# Reading a nanobody interface on a BLUF domain protein, one replacement at a time

The target is a BLUF domain-containing protein from Gammaproteobacteria; the sequence shown may be one domain of it. BLUF domains are known as flavin-binding sensors of blue light.

Target sequence: MSVGNVRVIYCSTVTSSLKKDNFIELVRASVINNKNLNITGILLFNGRYFFQVLEGDNGVVNKLLDKINGDDRHAEIDILSRRAIDSRLFPKWSMELIDANNDFFKETYGGEFNPYLFTDQQSLECATNAKAWRMRRLQEAS

The binder is a nanobody, a single antibody domain that reaches its target mainly through three loops, CDR1, CDR2 and CDR3. Residues are numbered sequentially along each chain as shown.

Starting nanobody: QVQLQESGGGLVQAGGSLRLSCAASGNISRFEFSGWYRQAPGKEREFVAAILSETFILYADSVKGRFTISRDNAKNTVYLQMNSLKPEDTAVYYCASGLRFYWGQGTQVTVSS

Backbone model:
């Protein structure tokens, strides 16, 4: 049974199948698809690890996760958090791509940044930290 | 419905610099993704540089450190600053923009040894 909206957070590891060309295509297609499916969230990438937050209808998110699991450009997918939600953390962002190699993430997660070690709560904190950082960048750019 | 026009190409000696421009006929806010690609004779079009978000920029390994992509929203223009040019950079350079990637007509860059 569908339970309305969910938030799923997963991490994964890039494979040699990821090339800059097909990553660009992946990002463009994902933004279009997520907008059409009313899925919101972020994608963090530091060159090795993906960390993604997906918010949307439970059935729609499950179908998207099946597609994500089949993509050979990453592997070792680990679901860090899955929660029913009443409200979205990222209501205005279909998939905000964030370079996790910036100084903020290096200082916050340094050599110990390994999303596979996150608890459910730590993955939510990471998502919140990423939102706060991105919001500050928007304020500075205006 | 978006039209892109590249400019700034030409003939330059190895080690020289060029700045390519890509002017868009439309609101720049519709160009979330901006990129430069190039195609040498007899070869497939290849990726050069892209802005995927305001916080995420990619470069091909062959140009990293030498080329810089940037965007001026007030002018609806994307730039590619090309420094330390090499003969292997010789190609037609194409601008691409938008989620569906609208393409420009291309501008020739020729780097003589």
């Amino acid at each position: 049974m569908s339970v309305g909206n969910v938030r799923v957070i997963y991490c994964s590891t890039v494979t040699s199948s990821l090339k800059k060309d097909n990553f660009i295509e992946l990002v463009r297609a994902s933004v279009i698809n997520n907008k059409n499916l009313n899925i919101t969230g972020i994608l963090l990438f530091n060159g090795r690890y993906f960390f993604q937050v997906l918010e949307g209808d439970n059935g729609v998110v499950n179908k998207l996760l099946d597609k994500i699991n089949g993509d050979d450009r990453h592997a070792e997918i680990d679901i860090l958090s899955r929660r029913a939600i009443d409200s979205r953390l990222f209501p205005k962002w279909s998939m905000e791509l964030i370079d996790a190699n910036n100084d903020f993430f290096k200082e916050t997660y340094g050599g110990e940044f390994n999303p596979y070690l996150f608890t459910d709560q730590q993955s939510l904190e990471c998502a919140t930290n990423a939102k706060a950082w991105r919001m500050r960048r928007l304020q500075e750019a205006s | 419905q978006v039209q892109l026009q590249e400019s700034g190409g030409g003939l330059v000696q190895a080690g020289g610099s060029l700045r390519l421009s890509c002017a868009a006929s439309g609101n720049i806010s519709r160009f979330e993704f901006s990129g430069w690609y190039r195609q040498a004779p007899g070869k497939e079009r290849e990726f050069v540089a892209a802005i995927l978000s305001e916080t995420f920029i990619l470069y091909a390994d062959s140009v990293k450190g030498r080329f810089t992509i940037s965007r001026d929203n007030a002018k609806n223009t994307v730039y590619l600053q090309m420094n330390s040019l090499k003969p292997e950079d010789t190609a037609v350079y194409y601008c691409a923009s938008g989620l569906r990637f609208y393409w420009g007509q291309g501008t020739q860059v020729t780097v003589s040894s």

The site poses a mixed chemical problem. Greasy target residues (F23, I24, V27, V31, I32, F45) lie among charged ones (K20, D21, R28, E96, D99, R134), with W93 and W133 nearby. A binder must bury its own greasy side chains without stranding charge. The starting nanobody sets F56 against F23, F45, L97 and D99, and L52 against F23, I24 and L97. L99 covers V31 and I32, while D61 forms a salt bridge with K20.

All structures and outcomes here are computed: a model's confidence in the predicted interface stands in for binding, and nothing was measured at the bench. Each mutant is compared with the parent sequence, the best design so far, and replaces it only if it ranks better.

## 1. F101->T

This CDR3 replacement ranks far worse, so the parent sequence stays. In the parent, F101 lies against the target's R28. With T101 the model finds no placement it trusts, so there are no new contacts to interpret. A plausible reason is that threonine, smaller and more polar, gives up much of the greasy surface that phenylalanine offers.

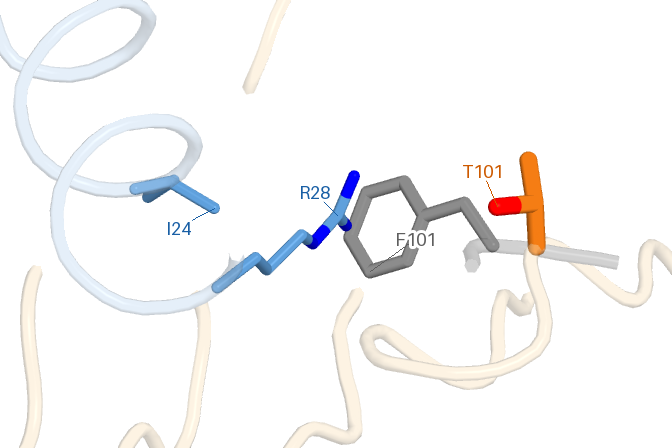
Close-up of F101->T, with the old side chain in gray, the new one in orange, and target residues I24 and R28 in blue. Only one of the repeated predictions is pictured each time, with dashes for its possible hydrogen bonds; a bond that most other predictions lack is treated as absent in the text.

## 2. L99->G

Also in CDR3, this replacement brings a large predicted loss and is not carried forward. L99 does two jobs in the parent: its backbone hydrogen-bonds to R28, and its side chain covers V31 and I32. Glycine keeps a backbone but has no side chain to cover those two residues, which probably matters here. The mutant has no reliable predicted pose.

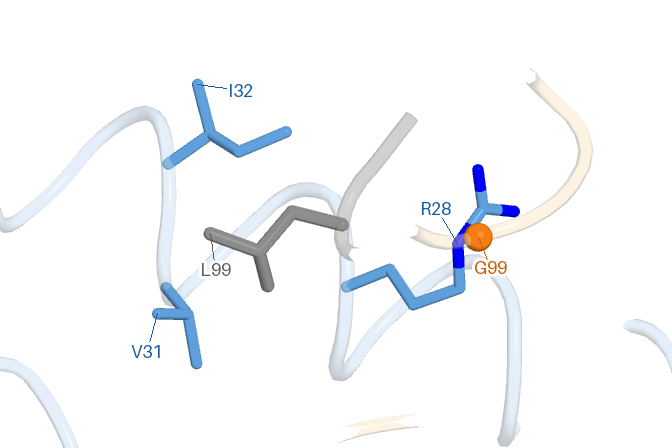
Close-up of L99->G, the mutant laid onto the earlier design's pose, with target residues R28, V31 and I32.

## 3. F31->Y and F33->I

This pair of CDR1 replacements is strongly disfavored by the calculation, and the parent sequence is kept. F31 had no steady contact, whereas Y31 touches R137. F33 sat against V27 and R28, whereas I33 meets I24. The whole pose shifts: L52 leaves F23 and I24 for D99, and the S53 side chain trades its hydrogen bond to the backbone of L97 for one to D99. The loss may reflect that wider rearrangement, but the pair cannot show which replacement is responsible.

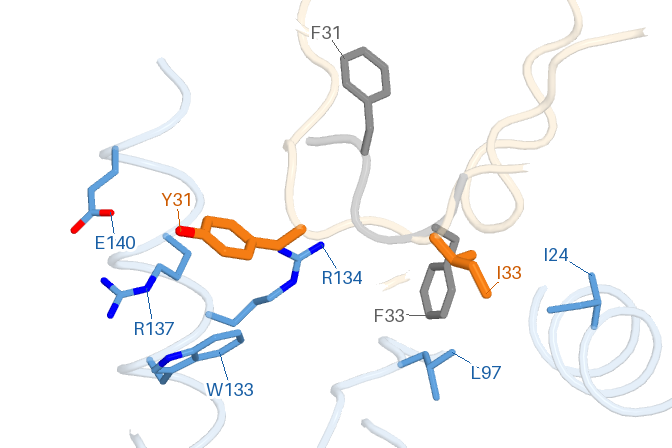
Close-up of F33->I and F31->Y, the old binder laid onto the new pose, with target residues I24, L97, W133, R134, R137 and E140.

## 4. F33->I, T55->D and F101->L

This triple mutant is predicted to bind more tightly and becomes the new parent sequence. In CDR2, T55 only touched W133. D55 still does, and adds a salt bridge with R134 and a side-chain hydrogen bond to the backbone of D99. A negative charge facing R134 is a sensible source of the gain, though three changes arrived together. I33 keeps the contacts of F33 with V27 and R28, so isoleucine is tolerated here. L101 makes little contact, coming only loosely near E25, while R30 and E54 now reach L138.

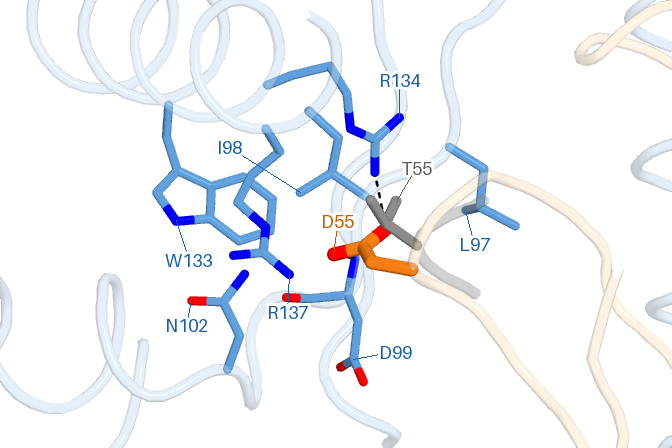
Close-up of T55->D, with target residues L97, I98, D99, N102, W133, R134 and R137.

## 5. E32->D

Shortening this CDR1 acid by one carbon is expected to enhance affinity, and D32 joins the parent sequence. Yet neither E32 nor D32 has a steady contact with the target. The visible change is in CDR2, where E54 gains a salt bridge with R134 while sitting near E96, a like charge. The contacts do not show how residue 32 would cause this, so the gain is best left unexplained.

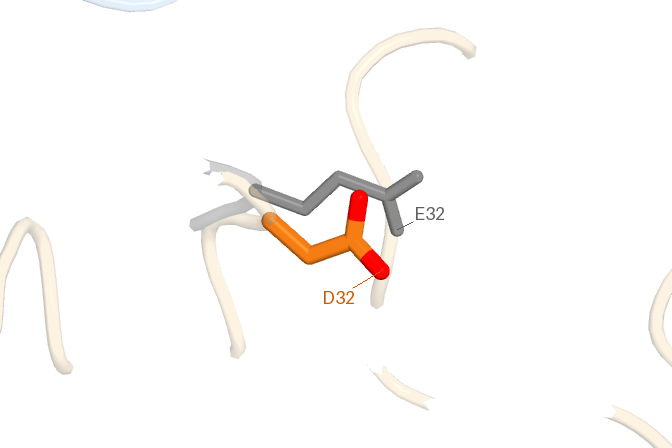
Close-up of E32->D, where no target residue is close enough to be drawn.

## 6. R30->Y

The calculation places this CDR1 mutant far below the parent sequence, which therefore stands. R30 forms a salt bridge with E96 and lies along L138, despite having the like-charged R134 nearby. Y30 has no steady contact. The E54 salt bridge with R134 disappears too, as does the contact between D55 and D99. Tyrosine carries no positive charge to pair with E96, a likely part of the loss.

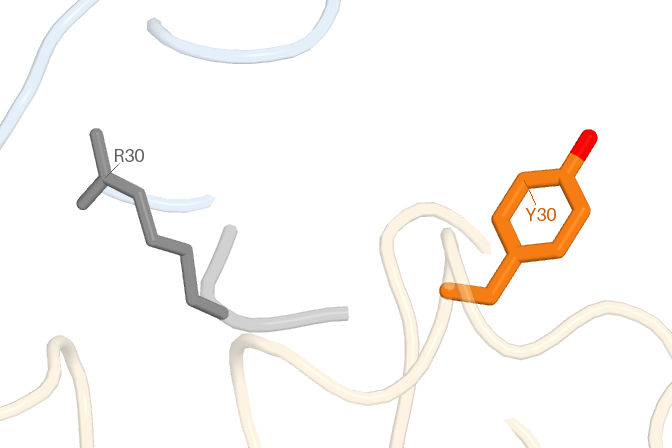
Close-up of R30->Y, the old binder laid onto the new pose, where no target residue is close enough to be drawn.

## 7. D55->V, L58->I and R100->Y

Together these three replacements give a large predicted loss, and none is kept. V55 still touches W133 and R134 but cannot form the salt bridge or hydrogen bond of D55. I58 moves from I24 to K20 and F23, and Y100 gains contact with I24 and R28, where R100 had none. R30 also loses E96 and L138. Losing the acid at 55 is a reasonable suspect, but this mutant does not isolate it.

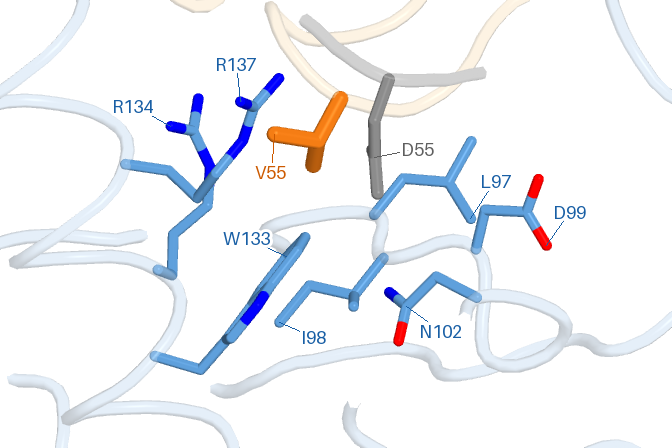
Close-up of D55->V, with target residues L97, I98, D99, N102, W133, R134 and R137.

## 8. D55->T and R100->E

This double mutant ranks far worse, leaving the parent sequence unchanged. T55 hydrogen-bonds to D99 but no longer pairs with R134. Residue 100 has no steady contact as either arginine or glutamate. The pose moves: S29 hydrogen-bonds to R134, F31 reaches R137, and R30 gives up E96 and L138. One polar contact at 55 may not repay the lost charge pairing, though the two replacements remain entangled.

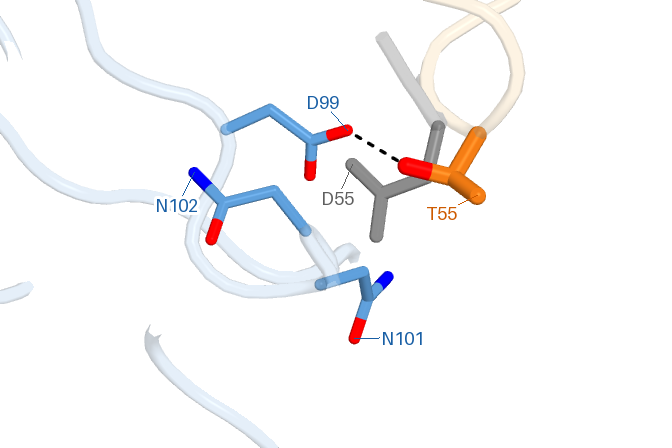
Close-up of D55->T, the old binder laid onto the new pose, with target residues D99, N101 and N102.

## 9. D55->T

Made alone, this replacement is still predicted to bind much more weakly, and D55 stays. That answers part of the previous question: threonine at 55 is enough for a large loss by itself. T55 touches W133 and R134, and its side chain hydrogen-bonds to the backbone of L97, so it is hardly idle. What it lacks is a charge to pair with R134, the likeliest weakness. R30 again loses its contacts with E96 and L138.

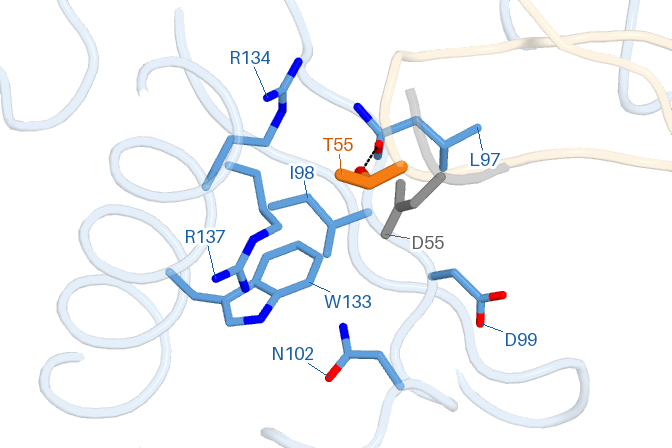
Close-up of D55->T, with target residues L97, I98, D99, N102, W133, R134 and R137.

## 10. F56->W

Enlarging this CDR2 aromatic brings a large predicted loss, so F56 remains. In the parent, F56 is surrounded by F23, F45, L97 and D99. Tryptophan is also aromatic and greasy, so its extra bulk is the natural suspect. The model cannot settle on a pose for the mutant, and that clash is an inference rather than something seen.

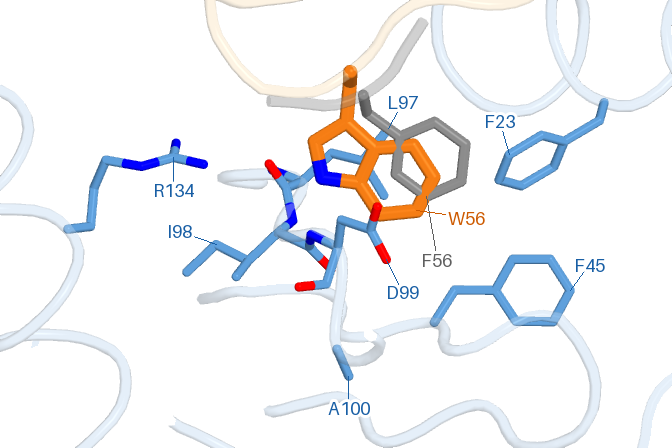
Close-up of F56->W, the mutant laid onto the earlier design's pose, with target residues F23, F45, L97, I98, D99, A100 and R134.

## 11. D55->S, F56->Y and L101->Y

This triple mutant is expected to reduce affinity severely, and the parent sequence carries on. Serine removes the charge that D55 offers R134, tyrosine adds a hydroxyl to the ring at 56, and L101, which lies against R28, becomes a larger aromatic. No trustworthy pose emerges, so the blame cannot be divided. The serine change does repeat the loss of charge seen with T55.

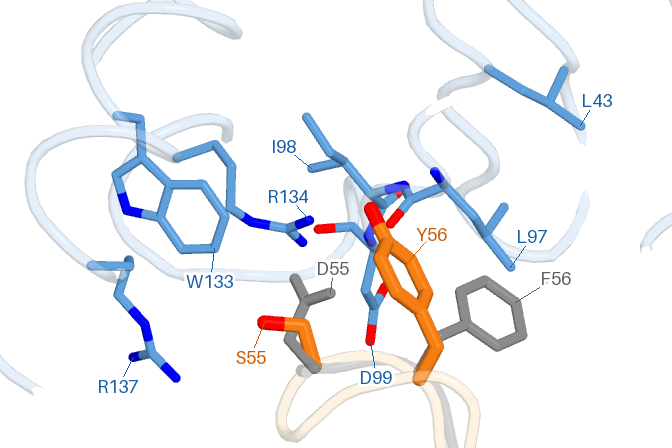
Close-up of F56->Y and D55->S, the mutant laid onto the earlier design's pose, with target residues L43, L97, I98, D99, W133, R134 and R137.

## 12. F56->I

Here the prediction is a plain loss, less severe than with tryptophan, and F56 is retained. I56 holds on to L97 and D99 and gains I98, but no longer touches F23 or F45. Isoleucine is greasy but smaller and not aromatic, so it probably fills this part of the site less completely.

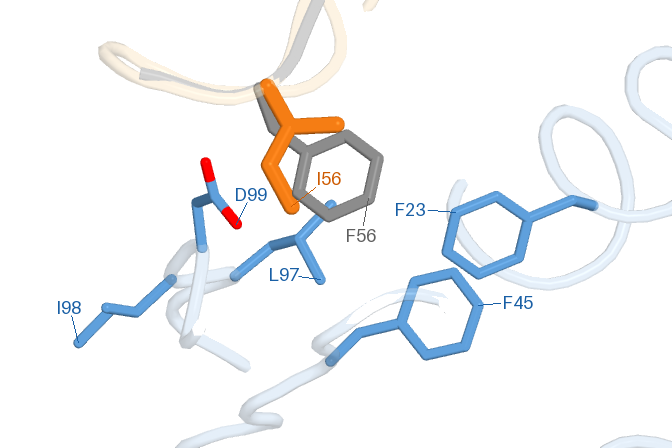
Close-up of F56->I, with target residues F23, F45, L97, I98 and D99.

## 13. F31->Y and S53->L

This pair is favored by the calculation and enters the parent sequence. S53 used its side chain to hydrogen-bond to the backbone of L97; L53 gives that up and lies against V27 and V31 instead. Y31 loses the contact F31 had with W93. E54 now touches R134 without a salt bridge, and F56 adds I98. Greasy contact with the two valines plausibly outweighs the lost hydrogen bond, but the share owed to each replacement is unknown.

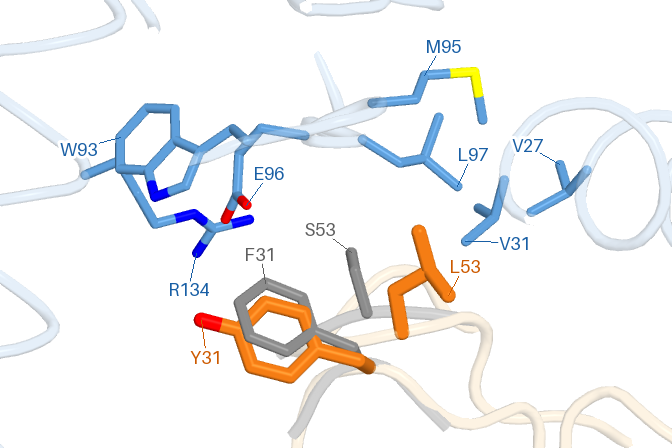
Close-up of S53->L and F31->Y, with target residues V27, V31, W93, M95, E96, L97 and R134.

## 14. D55->F and F56->W

Two large aromatics side by side rank far worse, and the parent sequence holds. F55 cannot replace the salt bridge between D55 and R134, and W56 repeats a replacement that was already costly alone. Either could contribute. With no dependable pose, the contacts cannot say more.

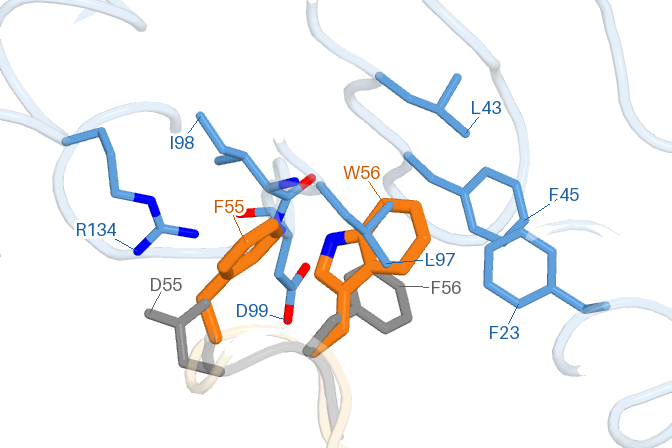
Close-up of F56->W and D55->F, the mutant laid onto the earlier design's pose, with target residues F23, L43, F45, L97, I98, D99 and R134.

## 15. L101->T

This mutant is predicted to bind more weakly, a plain rather than a large loss, and L101 stays. L101 lies against R28, while T101 has no steady contact. Nearby, R100 gains I24 and a salt bridge with E25, but R30 loses L138 and L99 loses V31. Threonine's smaller, more polar side chain probably covers R28 less well, and the new salt bridge does not make up the difference.

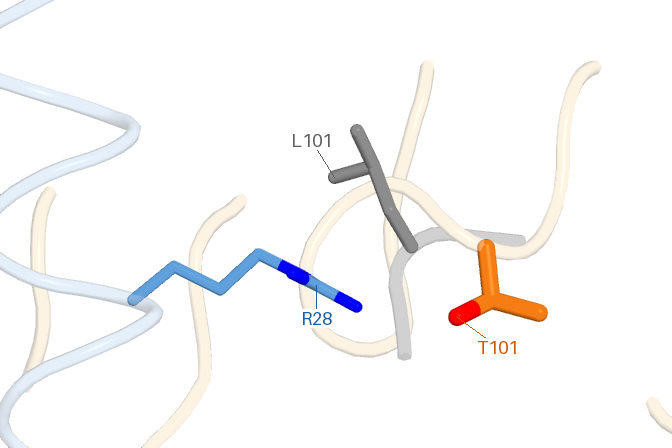
Close-up of L101->T, with target residue R28.

## The design that emerges

The best design is the mutant from section 13. It differs from the starting nanobody by F31->Y, E32->D, F33->I, S53->L, T55->D and F101->L, and ranks far better than that start, with a confidently predicted interface.

Final nanobody: QVQLQESGGGLVQAGGSLRLSCAASGNISRYDISGWYRQAPGKEREFVAAILLEDFILYADSVKGRFTISRDNAKNTVYLQMNSLKPEDTAVYYCASGLRLYWGQGTQVTVSS

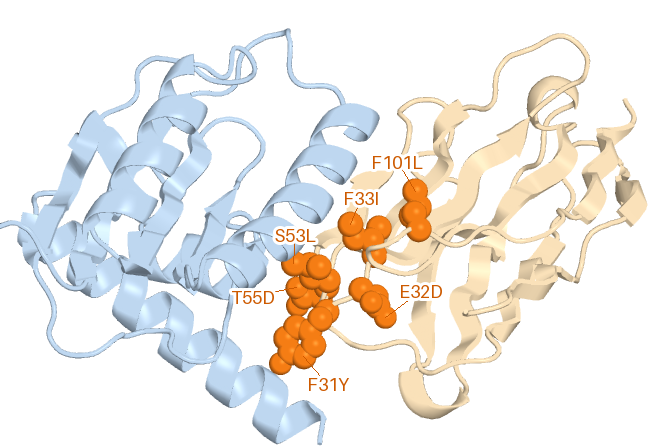
The whole final complex, with the target in pale blue, the binder in pale orange, and the side chains that differ from the start as orange spheres.

## What this target wants from a binder

The predictions favor a greasy core with well-placed charges around it. At 56, keep phenylalanine against F23, F45 and L97: tryptophan and isoleucine each lose alone, and tyrosine was tried only in a losing combination. At 99, keep leucine over V31 and I32, since glycine is strongly disfavored. At 101, a greasy side chain suits R28 better than threonine, which loses against both phenylalanine and leucine. Leucine at 53, facing V27 and V31, looks promising, though it was tested only alongside Y31.

For charge, the predictions favor an acid at 55 to meet R134. Threonine fails there alone, and valine, serine and phenylalanine appear only in losing combinations. Arginine at 30 suits E96, and tyrosine is a poor substitute.

Some positions deserve caution. I33 and Y31 lose together but each appears in a favored combination, so their effects depend on context. D32 helps without a visible reason. D61, which pairs with K20, was never varied, so its importance is untested. Above all, avoid trading the acid at 55 for an uncharged side chain, or overfilling the space around F56.